# Editing a minibinder against a DUF7426 domain-containing protein

Target sequence: MATRYDDLDEHYDPDLYLPIDGVVYQIPAPPIAEVDRIRPFLWGDKSEEFDPQLEQAEVEKILGPAYMEMTTNSVPAPYVNHAGRTALIHFCSGPQGPELGRAHWAFAHLSERIDAPKLLAFMRAERDKKRNADAAREAVKADV

Starting binder: SDERNRQIFRLFRELIKLVIRLREARDPEERRRIRREIIEVVERLAEFPSGRNEQEAEELAEIAIDIFA

Modelled complex:
Amino acid sequence: MATRYDDLDEHYDPDLYLPIDGVVYQIPAPPIAEVDRIRPFLWGDKSEEFDPQLEQAEVEKILGPAYMEMTTNSVPAPYVNHAGRTALIHFCSGPQGPELGRAHWAFAHLSERIDAPKLLAFMRAERDKKRNADAAREAVKADV
Amino acid sequence: SDERNRQIFRLFRELIKLVIRLREARDPEERRRIRREIIEVVERLAEFPSGRNEQEAEELAEIAIDIFA
Repeated sequence: MATRYDDLDEHYDPDLYLPIDGVVYQIPAPPIAEVDRIRPFLWGDKSEEFDPQLEQAEVEKILGPAYMEMTTNSVPAPYVNHAGRTALIHFCSGPQGPELGRAHWAFAHLSERIDAPKLLAFMRAERDKKRNADAAREAVKADV
Repeated sequence: SDERNRQIFRLFRELIKLVIRLREARDPEERRRIRREIIEVVERLAEFPSGRNEQEAEELAEIAIDIFA
């Protein structure tokens, strides 16, 4: 008998969910070919070519159907851009992409509304999440 | 504002570039240099929150290195 695993979709949702003004926008995870295409422009050897015009195009692409939905809902351009920039970090910056994306998303809110102690508390919480996740992985390895 | 958010994004892009370089670097002296660059970027990110001081900026930089590198 060959071993057959469940469909990954049954256990995993790779999409990013960004709330803006009470509406949660679902940003579909890009295919790996799309991540590979854009990565050199974001943080690789082509990053100097990443001008504002290219950034706008990539923001629109990474948001996918959510871009149209945001437009229909009259979401202000700065919020649309922040969502797209966050999605680029979240999906395209490697294993810590989700953590970096969360920090980037919160930083705009923090920079307008939160003093340095609140930012520090936020960063400490993110560190603790990472440490707990690392400890859980090490505990699993010790049990095997 | 969008300009402020764009500046924050630019700093995150720089941070990500440095984290990638740190993961690839094997020479201890190169790694120390990259860690100092990461600290400098995080210090600039800390300039955006109100109430900043040098000690808090240093702790933020150490936490960022711990999380992202």

All structures and changes in binding described here were computed, not measured.

## Trial 1: D2E

D2E lengthened an acidic side chain at the start of the binder's first helix. Asp2 rested on the target's Pro78, hydrogen-bonded to Asn81 and formed a salt bridge with Arg85. The variant was predicted to bind about as tightly as the baseline, which was kept. Glu2 left Pro78 but preserved both polar interactions, so the extra methylene seemed easy to accommodate.

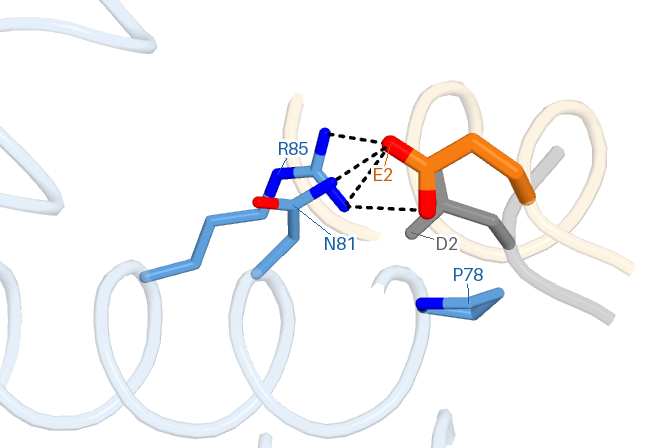
The D2E edit beside target Pro78, Asn81 and Arg85, with the old side chain in gray, the new one in orange and target residues in blue. Only one of the repeated predictions is pictured each time, with dashes for its possible hydrogen bonds; the description keeps to bonds found in a majority of the models.

## Trial 2: D2S

D2S replaced the same aspartate, the partner of target Asn81 and Arg85, with a short, neutral side chain. Against the baseline, the variant lost on predicted affinity. Ser2 made no lasting contact, and binder Phe9 slipped off target His104. Serine probably lacked the reach and charge that both acids offered.

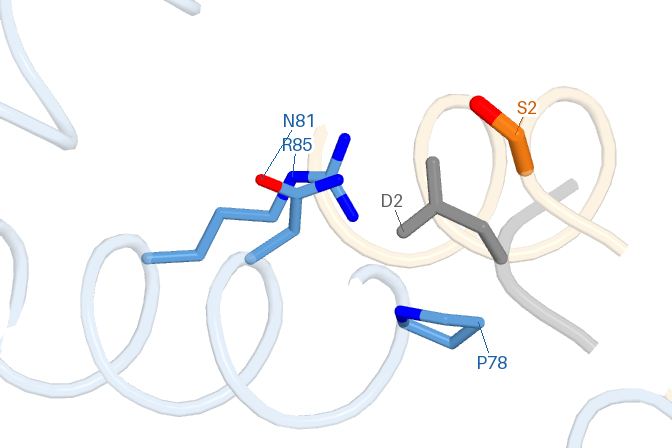
The D2S edit with target Pro78, Asn81 and Arg85.

## Trial 3: S50A

S50A removed a hydroxyl from the loop between the binder's second and third helices, where Ser50 only grazed target Ile114 and Asp115. Following the edit, computed binding was essentially unaltered, and the baseline stood. Ala50 remained at the fringe of the interface, suggesting that the hydroxyl had contributed little.

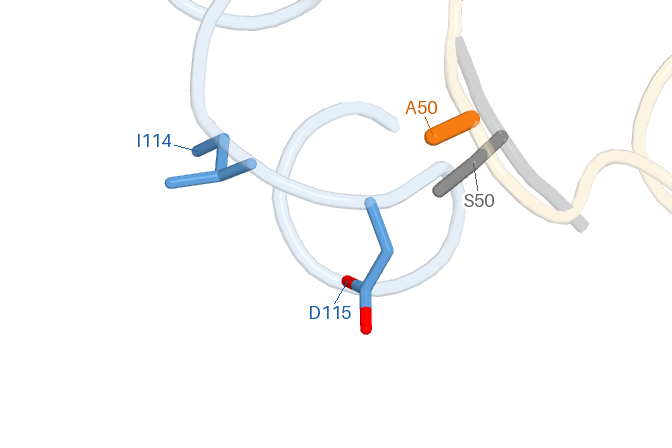
The S50A edit near target Ile114 and Asp115.

## Trial 4: F9Q

F9Q put an amide in place of a first-helix aromatic ring that lay against target Glu55, Arg85, Ile89 and His104. The change sharply decreased the binder's predicted affinity. The variant could not be placed reliably on the target, so its contacts were unknown. Glutamine presumably could not replace the broad nonpolar face that the ring presented to Ile89 and its neighbours.

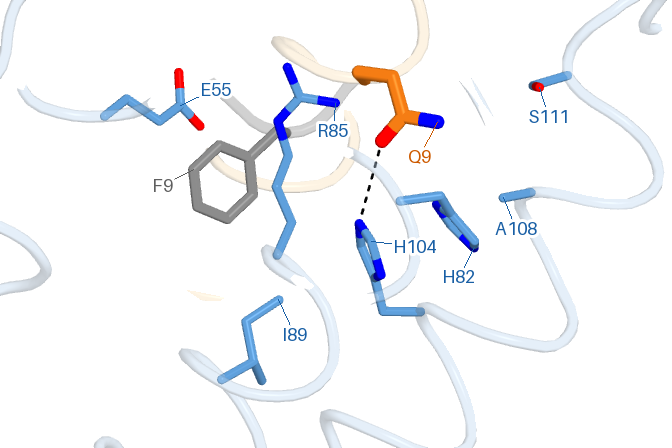
The F9Q edit among target Glu55, Arg85, Ile89 and His104.

## Trial 5: S50F

S50F introduced a large ring where the loop serine skimmed target Ile114 and Asp115. The modelled complex was about as tight as the baseline's, and the edit was not kept. The new ring met target Ala116 and binder Pro49 reached target Phe107, but binder Leu60 lost target Leu119. These changes may have cancelled out.

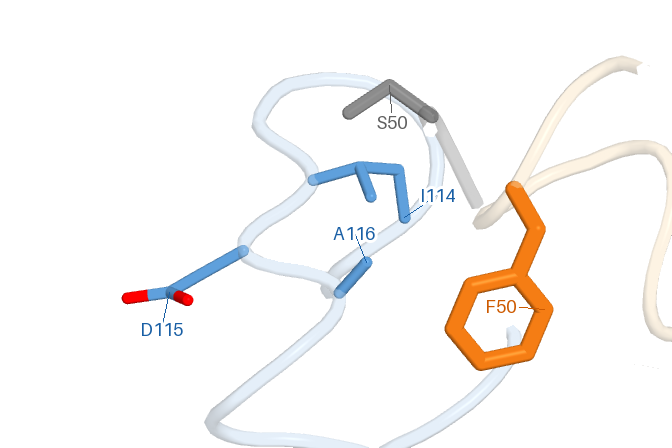
The S50F edit with target Ile114, Asp115 and Ala116.

## Trial 6: I63Q

I63Q made a third-helix position polar. Ile63 sat against target Met123, Arg124 and Arg127. The variant fell behind the baseline on predicted affinity. Gln63 merely brushed target Leu120, and the salt bridge from binder Asp66 to target Arg131 disappeared. The methionine and the aliphatic stems of the arginines likely formed a surface better suited to a hydrophobic partner.

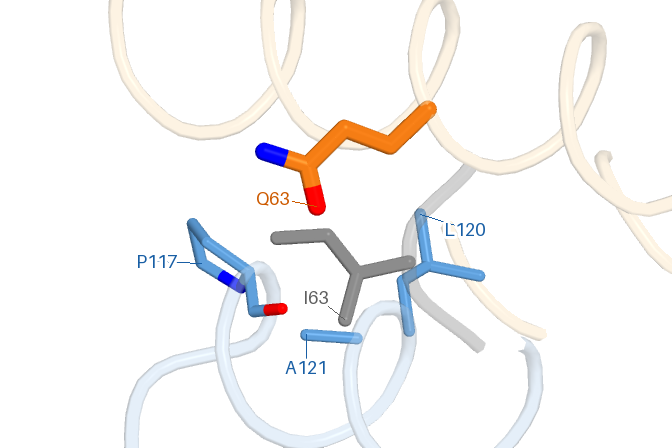
The I63Q edit near target Pro117, Leu120 and Ala121, with the old binder superposed on the new pose.

## Trial 7: R23L

R23L exchanged a long, charged side chain late in the first helix for a shorter hydrophobic one. Arg23 hydrogen-bonded to target Gln96. After the edit, predicted binding was reduced. Leu23 found no consistent partner, probably because it could neither reach as far nor donate a side-chain hydrogen bond.

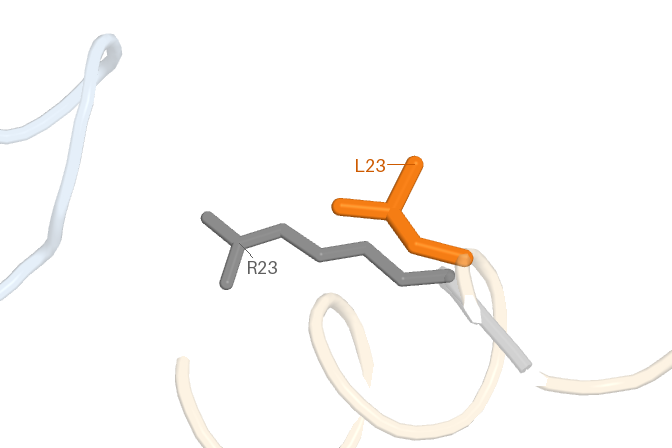
The R23L edit, with the old binder superposed on the new pose and no target residue close enough to draw.

## Trial 8: I16T + I20N

I16T + I20N placed polar residues on successive turns of the first helix. Both isoleucines touched target Trp43, and Ile16 also met Ile89, Ser93 and Leu100. Together the edits increased the binder's predicted affinity, and the variant became the baseline.

Both new residues stayed against Trp43, while Thr16 hydrogen-bonded to Ser93 and Asn20 to its backbone. Binder Phe9 and Arg13 gained packing on target Leu42, although a few contacts went, including the hydrogen bond from binder Lys17 to target Ser47. Satisfying the polar groups of Ser93 while still covering the tryptophan plausibly helped, but neither edit could be credited separately.

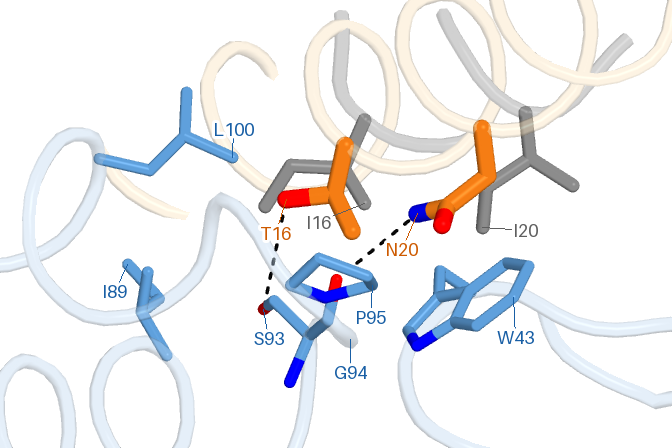
The I16T + I20N edits with target Trp43, Ile89, Ser93 and Leu100.

## Trial 9: D2E + L45A

D2E + L45A lengthened the acid paired with target Asn81 and Arg85 and trimmed a second-helix leucine that leaned on target Phe107. The variant was predicted to bind less tightly than the new baseline.

Glu2 kept its polar partners, whereas Ala45 lost Phe107 and hardly reached target Ile114. In the binder's first helix, Phe9 lost target Leu42, Leu15 lost target Leu100, and Thr16 lost its hydrogen bond. Since D2E alone had been neutral on the earlier baseline, L45A was the likelier cause.

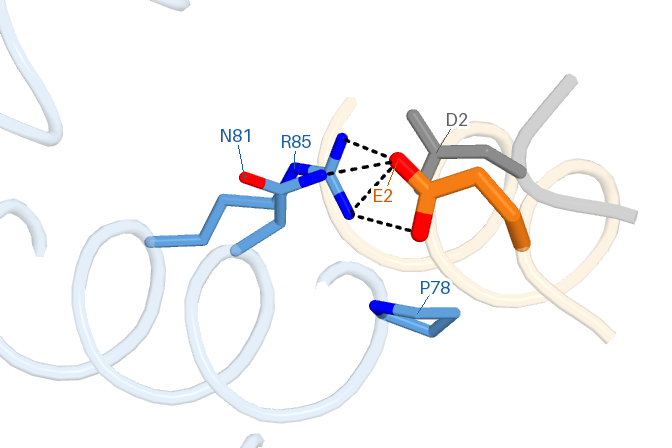
The D2E edit with target Pro78, Asn81 and Arg85.

## Trial 10: F9E

F9E put a negative charge in place of the ring now surrounded by target Leu42, Phe50, Glu55, Arg85 and Ile89. The variant lost heavily to the baseline on computed affinity, and no trustworthy bound arrangement emerged. As with glutamine, the missing nonpolar surface was the likely problem, perhaps compounded by repulsion from Glu55.

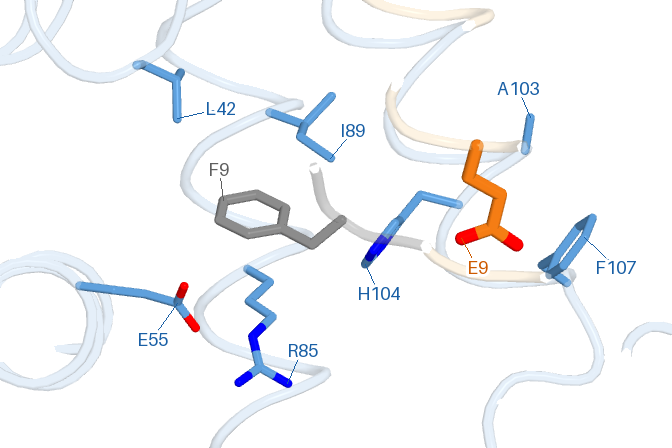
The F9E edit near target Leu42, Glu55, Arg85 and Ile89, with the variant superposed on the earlier design's pose.

## Trial 11: L45F

L45F enlarged the binder leucine that rested on target Phe107. Following the edit, predicted binding was reduced. The new ring lost Phe107 and only skirted target Ile114, and binder Phe9, Leu15 and Thr16 shed the same contacts as in the alanine variant. With a smaller and a larger residue behaving alike, leucine's particular shape appeared to help seat the binder.

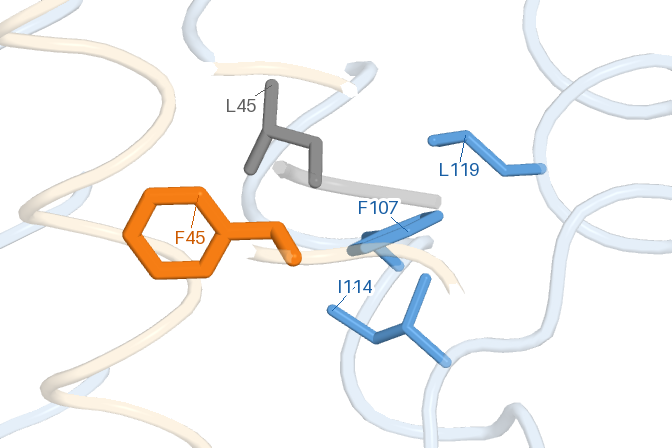
The L45F edit with target Phe107, Ile114 and Leu119.

## Trial 12: F12W + T16W

F12W + T16W added bulk to the first helix. Phe12 contacted target Ile89, Ala103 and His104, while Thr16 touched Trp43 and hydrogen-bonded to Ser93. The pair greatly decreased the binder's predicted affinity.

Trp12 traded Ile89 for Phe107, and Trp16 traded Ser93 for Gln96 and Leu100. Binder Arg13 also lost its hydrogen bond to the backbone of target Ser47. Crowding may have displaced the helix, though the share of each tryptophan was unresolved.

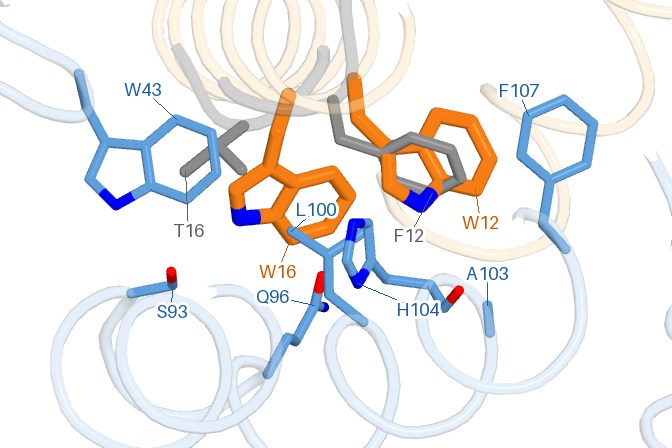
The F12W + T16W edits with target Trp43, Ser93, Leu100, Ala103, His104 and Phe107.

## Trial 13: R4T

R4T shortened a side chain near the binder's N-terminus. Arg4 hydrogen-bonded to the backbone of target Ser111 and Glu112 and lay against Glu112 and Ile114. The variant was expected to bind about as tightly as the baseline, which stayed in place. Thr4 scarcely touched Ser111, while binder Asn5 picked up target Ala108. The arginine's hydrogen bonds may have been worth little at this edge, where water could compete for them.

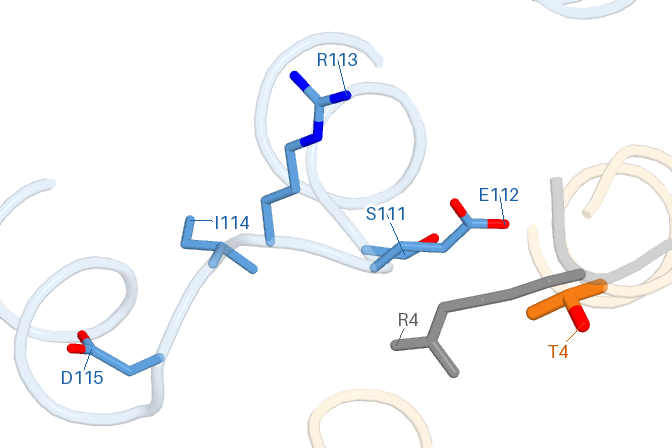
The R4T edit beside target residues Ser111 through Asp115.

## Trial 14: K17R

K17R swapped one basic residue for another in the first helix, where Lys17 lay on target Trp43. The variant roughly tied with the baseline on predicted affinity and was not adopted. Arg17 made the same contact, suggesting that either long side chain could cover the indole.

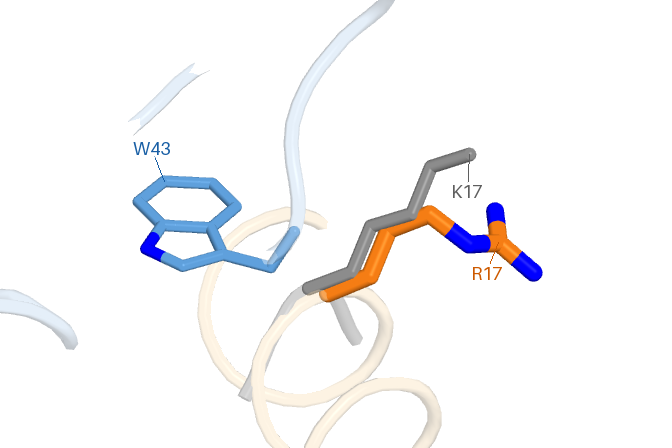
The K17R edit against target Trp43.

## Trial 15: R6H + F9D

R6H + F9D changed binder Arg6, which sat near the like charge of target Arg85, and Phe9, nestled among target Leu42, Phe50, Glu55, Arg85 and Ile89. With both edits, computed binding was greatly reduced, and the bound position was too uncertain to read contacts from. The earlier substitutions of Phe9 pointed to loss of the ring, and any effect of His6 remained unknown.

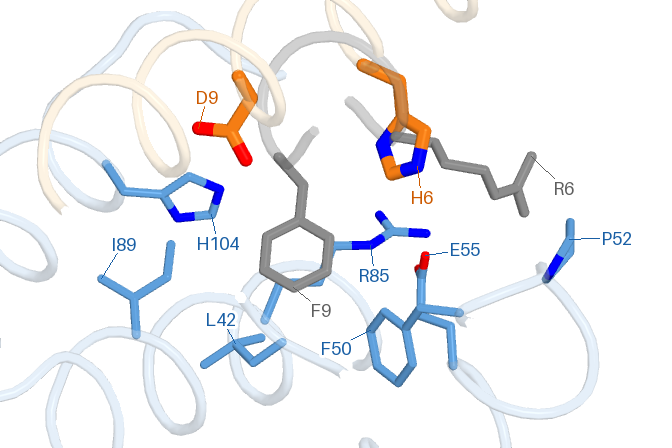
The R6H + F9D edits near target Leu42, Phe50, Glu55, Arg85 and Ile89, with the variant superposed on the earlier design's pose.

## Trial 16: G51F

G51F added an aromatic side chain to the binder's loop, where Gly51 had no regular contact with the target. The change increased predicted affinity, and the variant became the baseline. Phe51 settled onto target Ala116 and Leu120, probably burying hydrophobic surface that glycine could not cover. Unlike the ring tried at position 50, it reached Leu120 and cost no contact elsewhere.

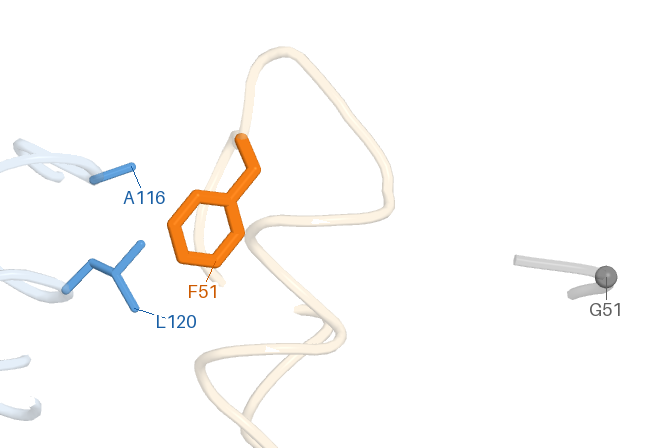
The G51F edit with target Ala116 and Leu120, with the old binder superposed on the new pose.

## Trial 17: R4I + P49A

R4I + P49A altered binder Arg4, by now only glancing off target Ile114, and the loop's Pro49, which touched target Phe107, Ile114, Ala116 and Leu119. The variant was predicted to bind about as tightly as the baseline, and neither edit was kept. Ala49 retained only Ile114, while Ile4 found target His109 and binder Ile67 gained target Gln96 and Glu99. The gains may have offset the losses, which extended to binder Phe9, Glu59 and Phe68.

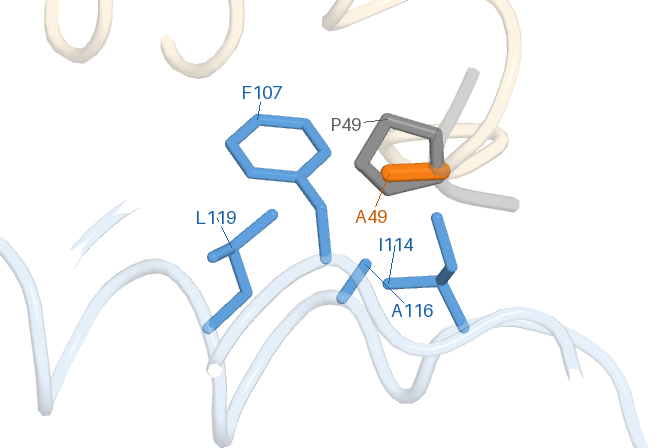
The P49A edit with target Phe107, Ile114, Ala116 and Leu119.

## Trial 18: T16R

T16R introduced a long, charged side chain where the binder's threonine fitted against target Trp43, Ser93 and Leu100 and hydrogen-bonded to Ser93. The variant lost to the baseline by a wide margin on predicted affinity.

Arg16 touched the same residues and bonded to the Ser93 backbone, so its contacts alone did not explain the drop. However, binder Phe9, Phe12 and Leu15 lost target Leu42, Phe107 and Leu100, respectively. Together with the tryptophan variant, this suggested a site too cramped for large residues.

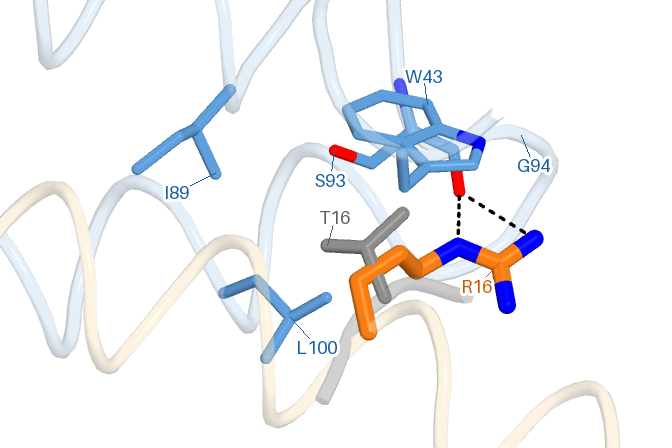
The T16R edit with target Trp43, Ile89, Ser93 and Leu100.

## Trial 19: N5V

N5V made a first-helix residue hydrophobic. Asn5 had only marginal contact with target Pro78, Arg85, Leu110 and Ser111. Following the edit, modelled binding was essentially unaltered, and the baseline was retained. Val5 just brushed Arg85, and binder Asp2 lost its bonds to target Asn81 and Arg85. Binder Arg6 was no longer close to Arg85 either, and relief of that repulsion may have compensated.

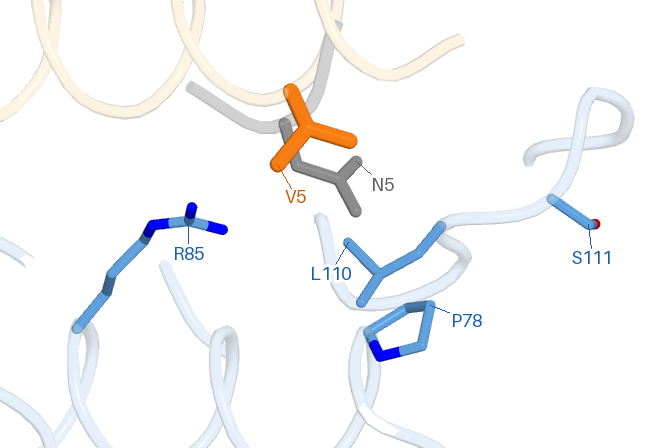
The N5V edit with target Pro78, Arg85, Leu110 and Ser111.

## The best design

The best design carried I16T + I20N + G51F. It was predicted to bind far more tightly than the starting binder, with a confidently modelled interface.

Final binder: SDERNRQIFRLFRELTKLVNRLREARDPEERRRIRREIIEVVERLAEFPSFRNEQEAEELAEIAIDIFA

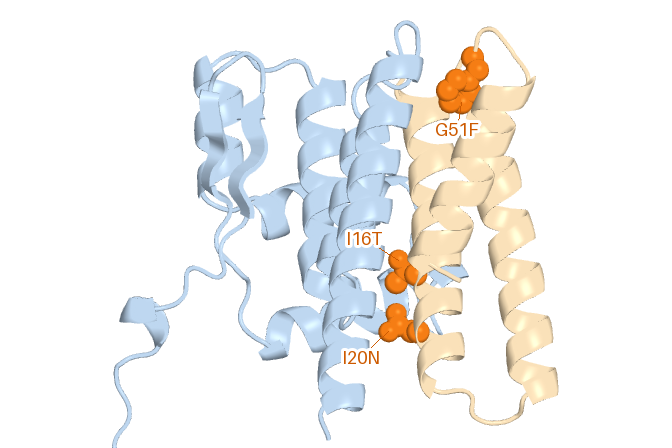
The whole final complex, with the target in pale blue, the binder in pale orange and side chains that differ from the start as orange spheres.

## What this target wants from a binder

The predictions favored a first helix anchored by phenylalanine at position 9, among target Leu42, Phe50, Ile89 and His104. Binder Phe12 packed alongside it and Arg13 bonded to the target backbone, though neither was tested alone. Beside target Trp43 and Ser93, the preferred pair was compact and polar, Thr16 with Asn20.

Elsewhere, the models favored hydrophobic side chains of the right shape: Leu45 on target Phe107, Phe51 on target Ala116 and Leu120, and Ile63 on target Met123 and the neighbouring arginines. At the ends of the first helix, an acid at position 2 was preferred to serine, and arginine at position 23 to leucine. Binder positions 4, 5, 17 and 50 tolerated the substitutions tried.

The changes to avoid, according to these predictions, were above all a polar or acidic residue at binder position 9 and a bulky one at 16, followed by resizing Leu45 or making position 63 polar.